Designing a minibinder for flavodoxin

The target is flavodoxin from Bacteroidota.

Target sequence: MEKIGIFYGSTSGSTKSVAEKLQKIFGKKAEVHDIKHADNELIEKYTNLIFGTSAWGIGDMQDDWEMFVDNLSDINFTGKKLALFGMGDQEEYPESFVDGLGTLYCRLPDKTIVVGTSDTDGYKYYFSLADNNGKFVGLALDVHSQDNLTDERLKHWAKQLESEFV

Starting binder sequence: RDVSGMTDAELVPYLRELIPEMRRAAAEPGLDPTLRDDLTRYAQFIADFLALPEPPAVLFRRIARKAQRLLRMAQ

The two are predicted to dock like this:
């Protein structure tokens, strides 16, 4: 499996913590970066990419991702794979669960390379922009109301990504 | 419209007004396909949500603001 670049946008620190857990699961294959300090040259180094973001209020994108996302249009994603994860709180924001994940997906210049879709089973919400025909466009995590499931969800998703990455 | 000053009772008819607005926006030629899908699905969600026997009023303003954001993205 080729090297993995994990790029996170985090304000409260929980998205960073998840990115670090993923790095521990993948080991030496994975490197973690804050999107605030990244540029296109850094992203282009990796064949396999993970982008992680938090949910914001009524579905706003995390600020650092909002400032960066338009730069992605200059990257050649040919031969790359991209997986997404997003943070949410299904009890507090059931009407916009992991909307940050859905918004980041919407802003991607190339959706054909996206892997790491996941089931909506085990979640309860009214609506999510990340829900595409009954599947999440990436991994949805809820460290507020389901943190006891975070490690299991990350391990299962990482195993799936070992088969879907280059 | 500014929803921050609306009462829960005022927000219900406003949410109903947003449904056809979002459906019209989703029908615009040349709209990004992902945004069209989001507008279509969110309009249907609002309709289903308001059809609940006692839709949680705490969510009315948040749903209206999200609808307004999607409509702005479609401009």
């Amino acid at each position: 499996m080729e090297k993995i670049g994990i790029f996170y946008g985090s304000t409260s620190g929980s998205t960073k913590s998840v990115a670090e857990k993923l790095q521990k699961i993948f080991g030496k294959k994975a490197e973690v970066h804050d999107i605030k300090h990244a540029d296109n040259e850094l992203i282009e180094k990796y064949t396999n990419l993970i982008f992680g973001t938090s949910a914001w209020g009524i579905g706003d994108m995390q600020d650092d991702w909002e400032m960066f996302v338009d730069n992605l249009s200059d990257i050649n994603f040919t031969g790359k794979k991209l997986a997404l994860f997003g943070m949410g709180d299904q009890e507090e924001y059931p009407e916009s669960f992991v909307d940050g994940l859905g918004t980041l997906y919407c802003r991607l210049p190339d959706k054909t390379i996206v892997v790491g879709t996941s089931d909506t089973d085990g979640y309860k919400y009214y609506f999510s922009l990340a829900d595409n025909n009954g599947k999440f466009v990436g991994l949805a995590l809820d460290v507020h109301s389901q943190d006891n499931l975070t490690d299991e969800r990350l391990k299962h998703w990482a195993k799936q990504l070992e088969s879907e990455f280059v | 419209r500014d929803v921050s000053g609306m009462t829960d009772a005022e927000l219900v008819p406003y949410l109903r007004e947003l449904i056809p607005e979002m459906r019209r926006a989703a029908a615009e030629p040349g709209l990004d396909p992902t945004l069209r899908d989001d507008l279509t699905r969110y309009a249907q969600f609002i309709a289903d949500f308001l059809a609940l026997p006692e839709p949680p009023a705490v969510l009315f303003r948040r749903i209206a603001r999200k609808a307004q954001r999607l409509l702005r993205m479609a401009q």

All structures here are predictions, and each effect on binding is judged from those models rather than measured.

1. What does F45L, in the binder's helix 2, do to the starting design, our first baseline? Result: The predicted effect is negative. F45 rests against target Y126 and F127, and with leucine the binder can no longer be placed reliably. The smaller side chain probably cannot replace a flat ring among these aromatic neighbors.

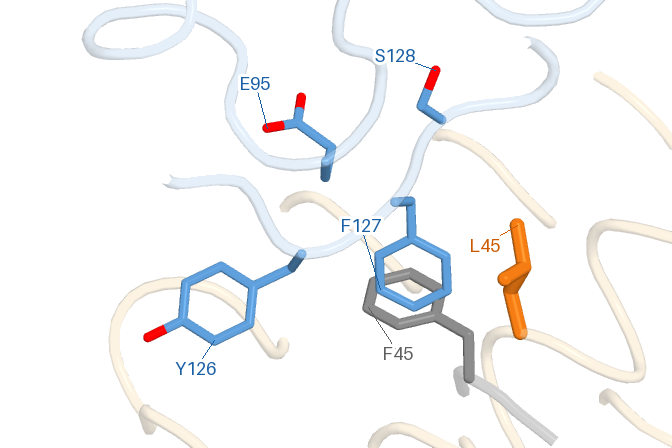
F45L beside target Y126 and F127, with the old side chain in gray, the new one in orange and target residues in blue. Each close-up shows one of several predicted models, with close polar atoms joined by dashes; the text counts only contacts that most of the models share.

2. How does F45K fare at the same position? Result: This mutant ranks worse. Lysine puts a flexible, charged chain where the ring meets target Y126 and F127, and the binding arrangement becomes uncertain. Together with leucine, this suggests that greasiness or length alone is not enough here.

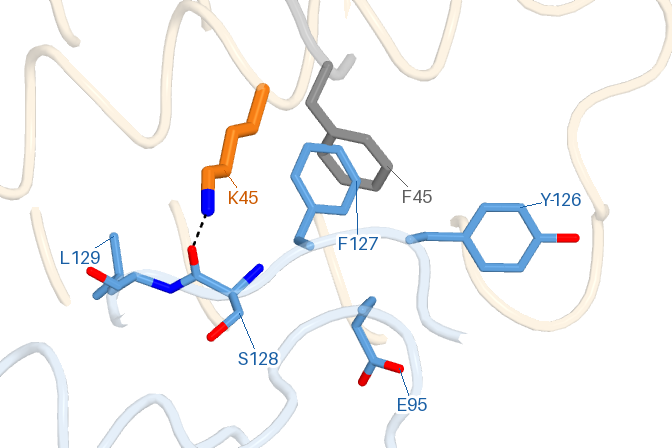
F45K with target E95, Y126 and F127.

3. What happens when D8E in helix 1 is combined with D38N in helix 2? Result: The pair is favored by the calculation and becomes the baseline. Binder residue 8 makes no consistent target contact in either form, while residue 38 touches target L129 in both. A neutral amide may sit more comfortably than a charge beside leucine, but neither mutation is tested alone, so neither can take the credit.

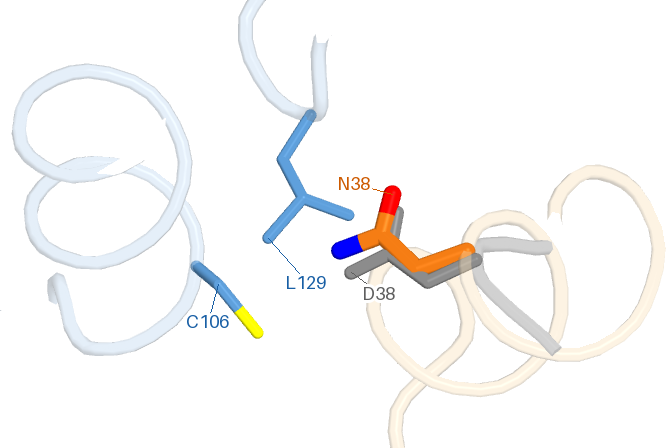
D38N with target C106 and L129.

4. What is the effect of Y42H in helix 2? Result: The predicted effect is positive, and H42 joins the baseline. Histidine lies against target F127, as tyrosine does. The smaller ring may fit more easily, although the unchanged contact does not explain the gain.

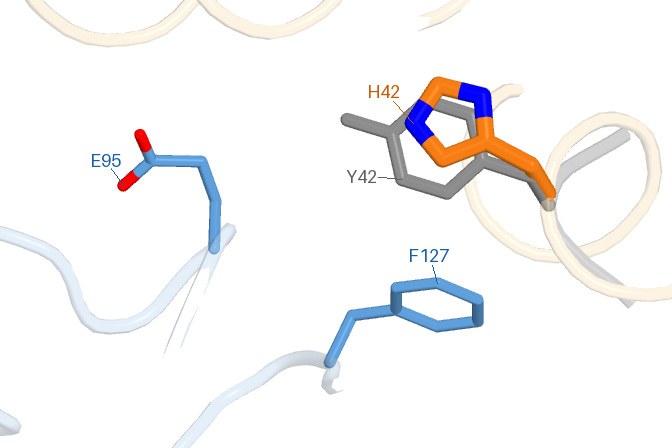
Y42H with target E95 and F127.

5. How does R41N, also in helix 2, compare with the baseline? Result: It is disfavored by the calculation. R41 leans on target F127 and hydrogen-bonds to the backbone of S128 and D131. Asparagine keeps the F127 contact but loses the hydrogen bonds, probably because it is too short to reach.

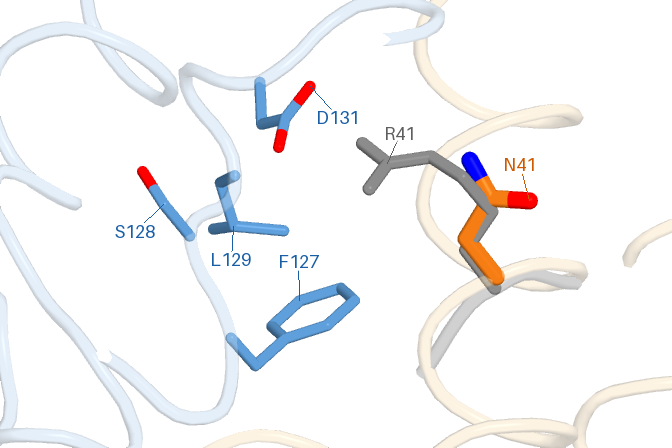
R41N with target F127, S128 and D131.

6. What follows from R62K in helix 3? Result: The mutant ranks far worse. R62 forms salt bridges with target E92 and E95, hydrogen-bonds to the E92 backbone and lies against Y93 and E95. Lysine keeps the E92 interactions and still touches E95, but loses the E95 salt bridge and the Y93 contact. Elsewhere, binder T34, L59 and R69 lose their links to target K111, E95 and D60, respectively. Arginine's broad, flat guanidinium group seems to engage both glutamates in a way that lysine's amine cannot.

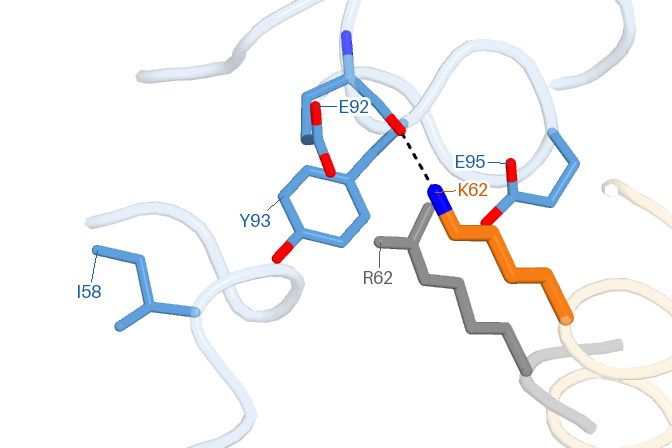
R62K with target E92, Y93 and E95.

7. What does R41A do in helix 2? Result: Its predicted effect is negative. Alanine still touches target F127, but its methyl group cannot hydrogen-bond to the backbone of S128 or D131. As with asparagine, the F127 contact alone appears insufficient.

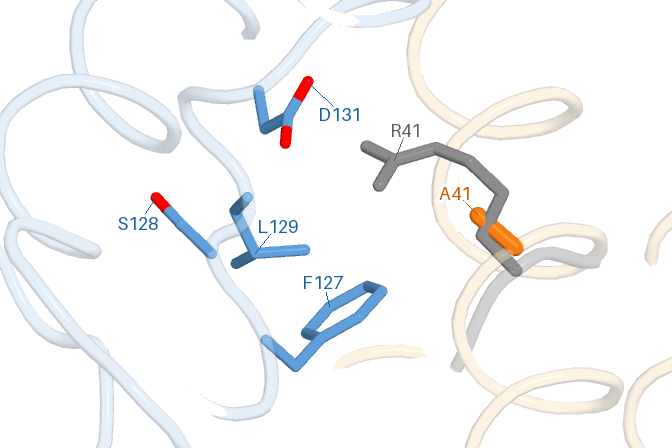
R41A with target F127, S128 and D131.

8. How does R62E in helix 3 fare? Result: The calculation strongly disfavors it. The salt bridges from R62 to target E92 and E95 give way to a model with no dependable binding position. A negative charge facing these glutamates would be expected to repel them.

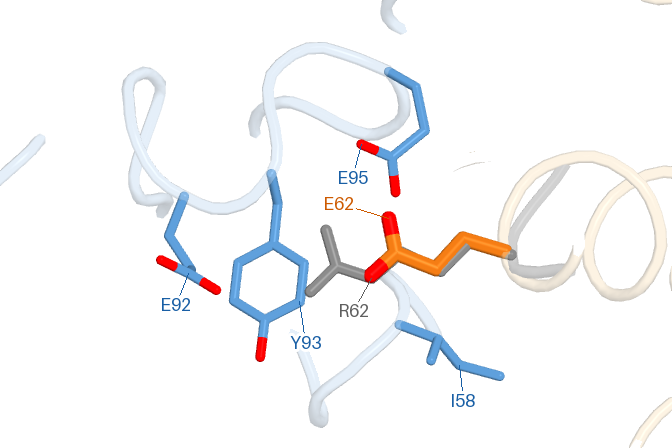
R62E laid onto the baseline's pose, with target E92, Y93 and E95.

9. What happens with D32R, in the loop before helix 2, together with F49Y in that helix? Result: The predicted effect is strongly negative. In the baseline, D32 forms a salt bridge with target K111, and F49 only grazes target Y126. The mutant's placement is uncertain. Arginine facing lysine is a plausible cause, but the added hydroxyl at position 49 could also contribute.

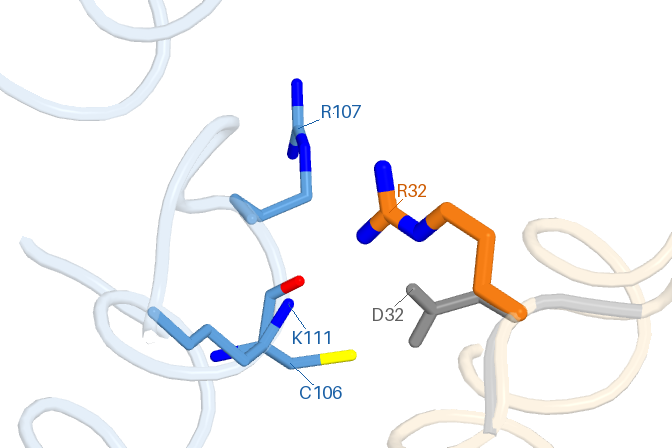
D32R laid onto the baseline's pose, with target C106, R107 and K111.

10. What do L59A and R62M do together in helix 3? Result: This mutant ranks much worse. L59 normally rests on target E95 and Y126, next to the salt bridges made by R62, and the mutant has no reliable docking position. Alanine removes nonpolar bulk, while methionine removes charge and hydrogen-bond donors. Either loss could matter, and this pairing cannot separate them.

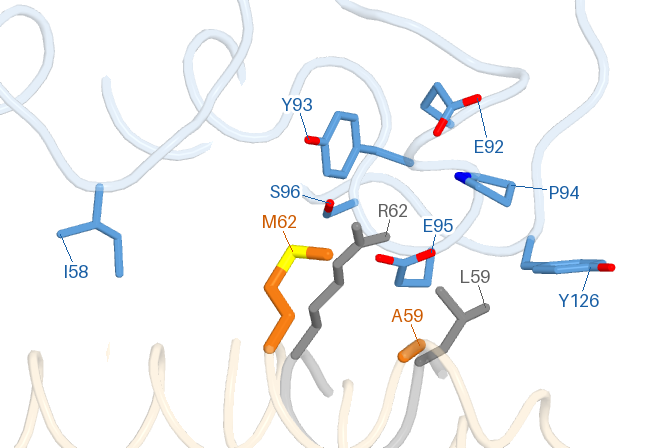
L59A and R62M with target E92, Y93, E95 and Y126.

11. How does L35F in helix 2 fare alongside I63A in helix 3? Result: The combination is strongly disfavored by the calculation. F35 keeps leucine's contact with target C106 and adds R107, while A63 loses isoleucine's hold on target E95. Binder M73 gains a contact with target T103, but H42 parts from target F127, and F45 from E95 and Y126. Adding bulk in one place and removing it in another may tilt the binder off the aromatic patch, though each mutation's share is unknown.

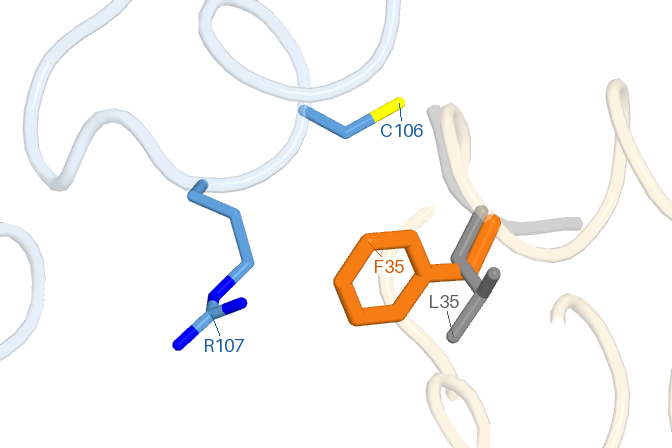
L35F with target C106 and R107.

12. What is the effect of L70D in helix 3? Result: The predicted effect is large and negative. L70 touches target L129, whereas aspartate makes no lasting target contact. Binder K66 also loses L129, and F45 loses target E95. A short, charged side chain is probably a poor partner for the target's leucine, and it may unsettle the helix too.

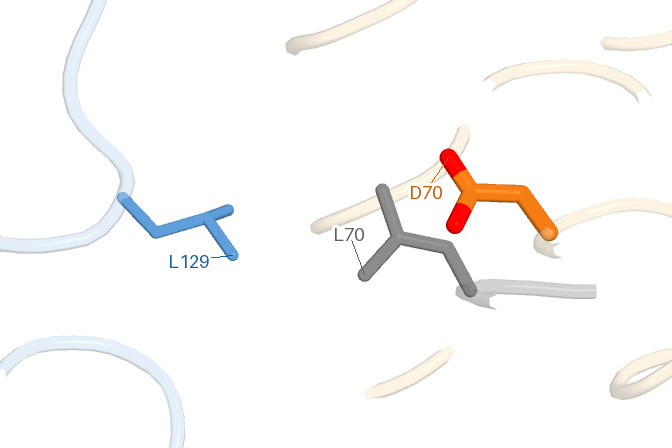
L70D with target L129.

13. How does R41T in helix 2 compare with the baseline? Result: It ranks far worse. With arginine's backbone hydrogen bonds to target S128 and D131 gone, the prediction settles on no clear arrangement. Threonine is short, like asparagine and alanine. Its branching near the backbone also suits helices poorly, which might contribute to the larger drop.

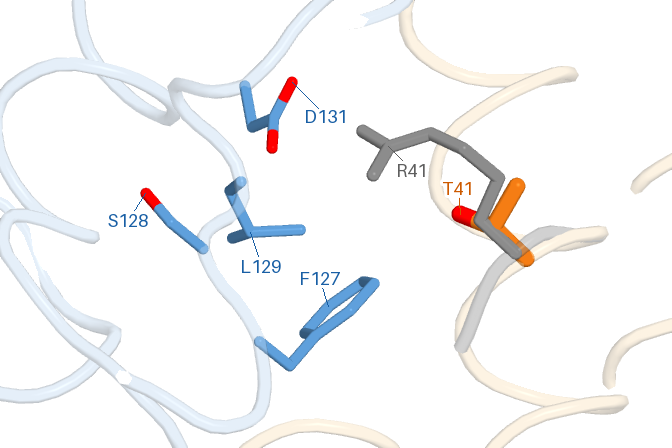
R41T with target F127, S128 and D131.

14. What does L59I do in helix 3? Result: The calculation strongly favors it, and I59 enters the baseline. Isoleucine touches target E95 and Y126, just as leucine does, so the contacts alone do not account for the gain. The side chains are the same size but branch differently, and isoleucine may match this surface more closely.

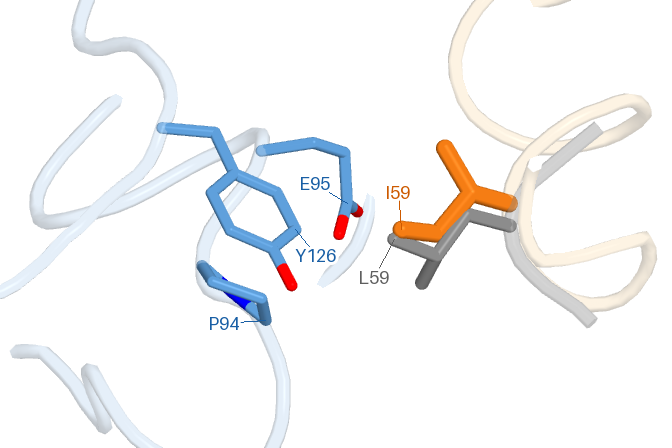
L59I with target P94, E95 and Y126.

15. What happens with R62H in helix 3? Result: The predicted effect is strongly negative. In this baseline, R62 lies against target I58 and Y93 while bridging E92 and E95. With histidine, the binder's position is in doubt. Being shorter and mostly uncharged, histidine is unlikely to hold both glutamates.

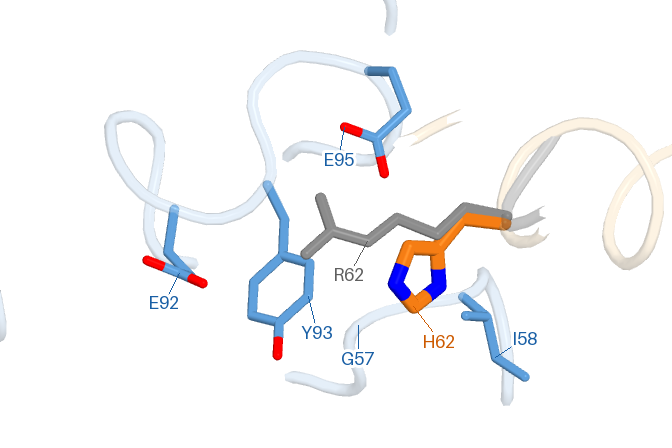
R62H laid onto the baseline's pose, with target I58, E92, Y93 and E95.

16. How does R62I fare at the same position? Result: This mutant ranks far worse. Isoleucine could offer nonpolar contact to target I58 and Y93, but no salt bridge to E92 or E95, and no trustworthy complex emerges. The replacements tried here all suggest that the site needs arginine's combination of reach, charge and hydrogen bonding.

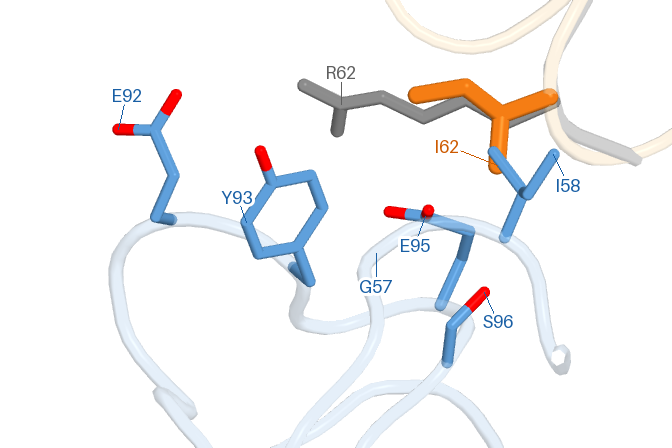
R62I laid onto the baseline's pose, with target I58, E92, Y93 and E95.

The best design overall carries D8E, D38N, Y42H and L59I. It ranks far better than the starting design, and its interface is predicted with confidence.

Final binder sequence: RDVSGMTEAELVPYLRELIPEMRRAAAEPGLDPTLRDNLTRHAQFIADFLALPEPPAVIFRRIARKAQRLLRMAQ

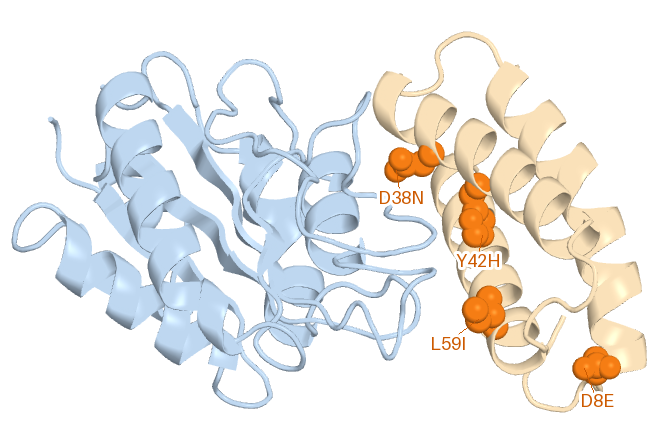
The whole final complex, with the target in pale blue, the binder in pale orange and the side chains that differ from the start as orange spheres.

What does this target want from a binder? The predictions favor arginine at binder position 62, facing target E92 and E95, and at position 41, reaching the backbone of target S128 and D131. Around target E95, Y126 and F127, they favor phenylalanine at binder position 45, histidine over tyrosine at 42 and isoleucine over leucine at 59. Near target L129, they prefer leucine to aspartate at binder position 70, while N38 is supported only in combination with E8.

The final model also pairs binder D32, K66 and R69 with the oppositely charged target K111, D99 and D60, respectively. Binder T34, L35 and M73 gather around target C106, and binder I63 rests on target E95. None of these positions is tested alone, so their individual importance is less certain.

The predictions argue against shortening R41, replacing F45 with leucine or lysine, putting an acid at position 70, and exchanging R62 even for another positive residue. They favor keeping these anchors and refining the shapes of the side chains beside them.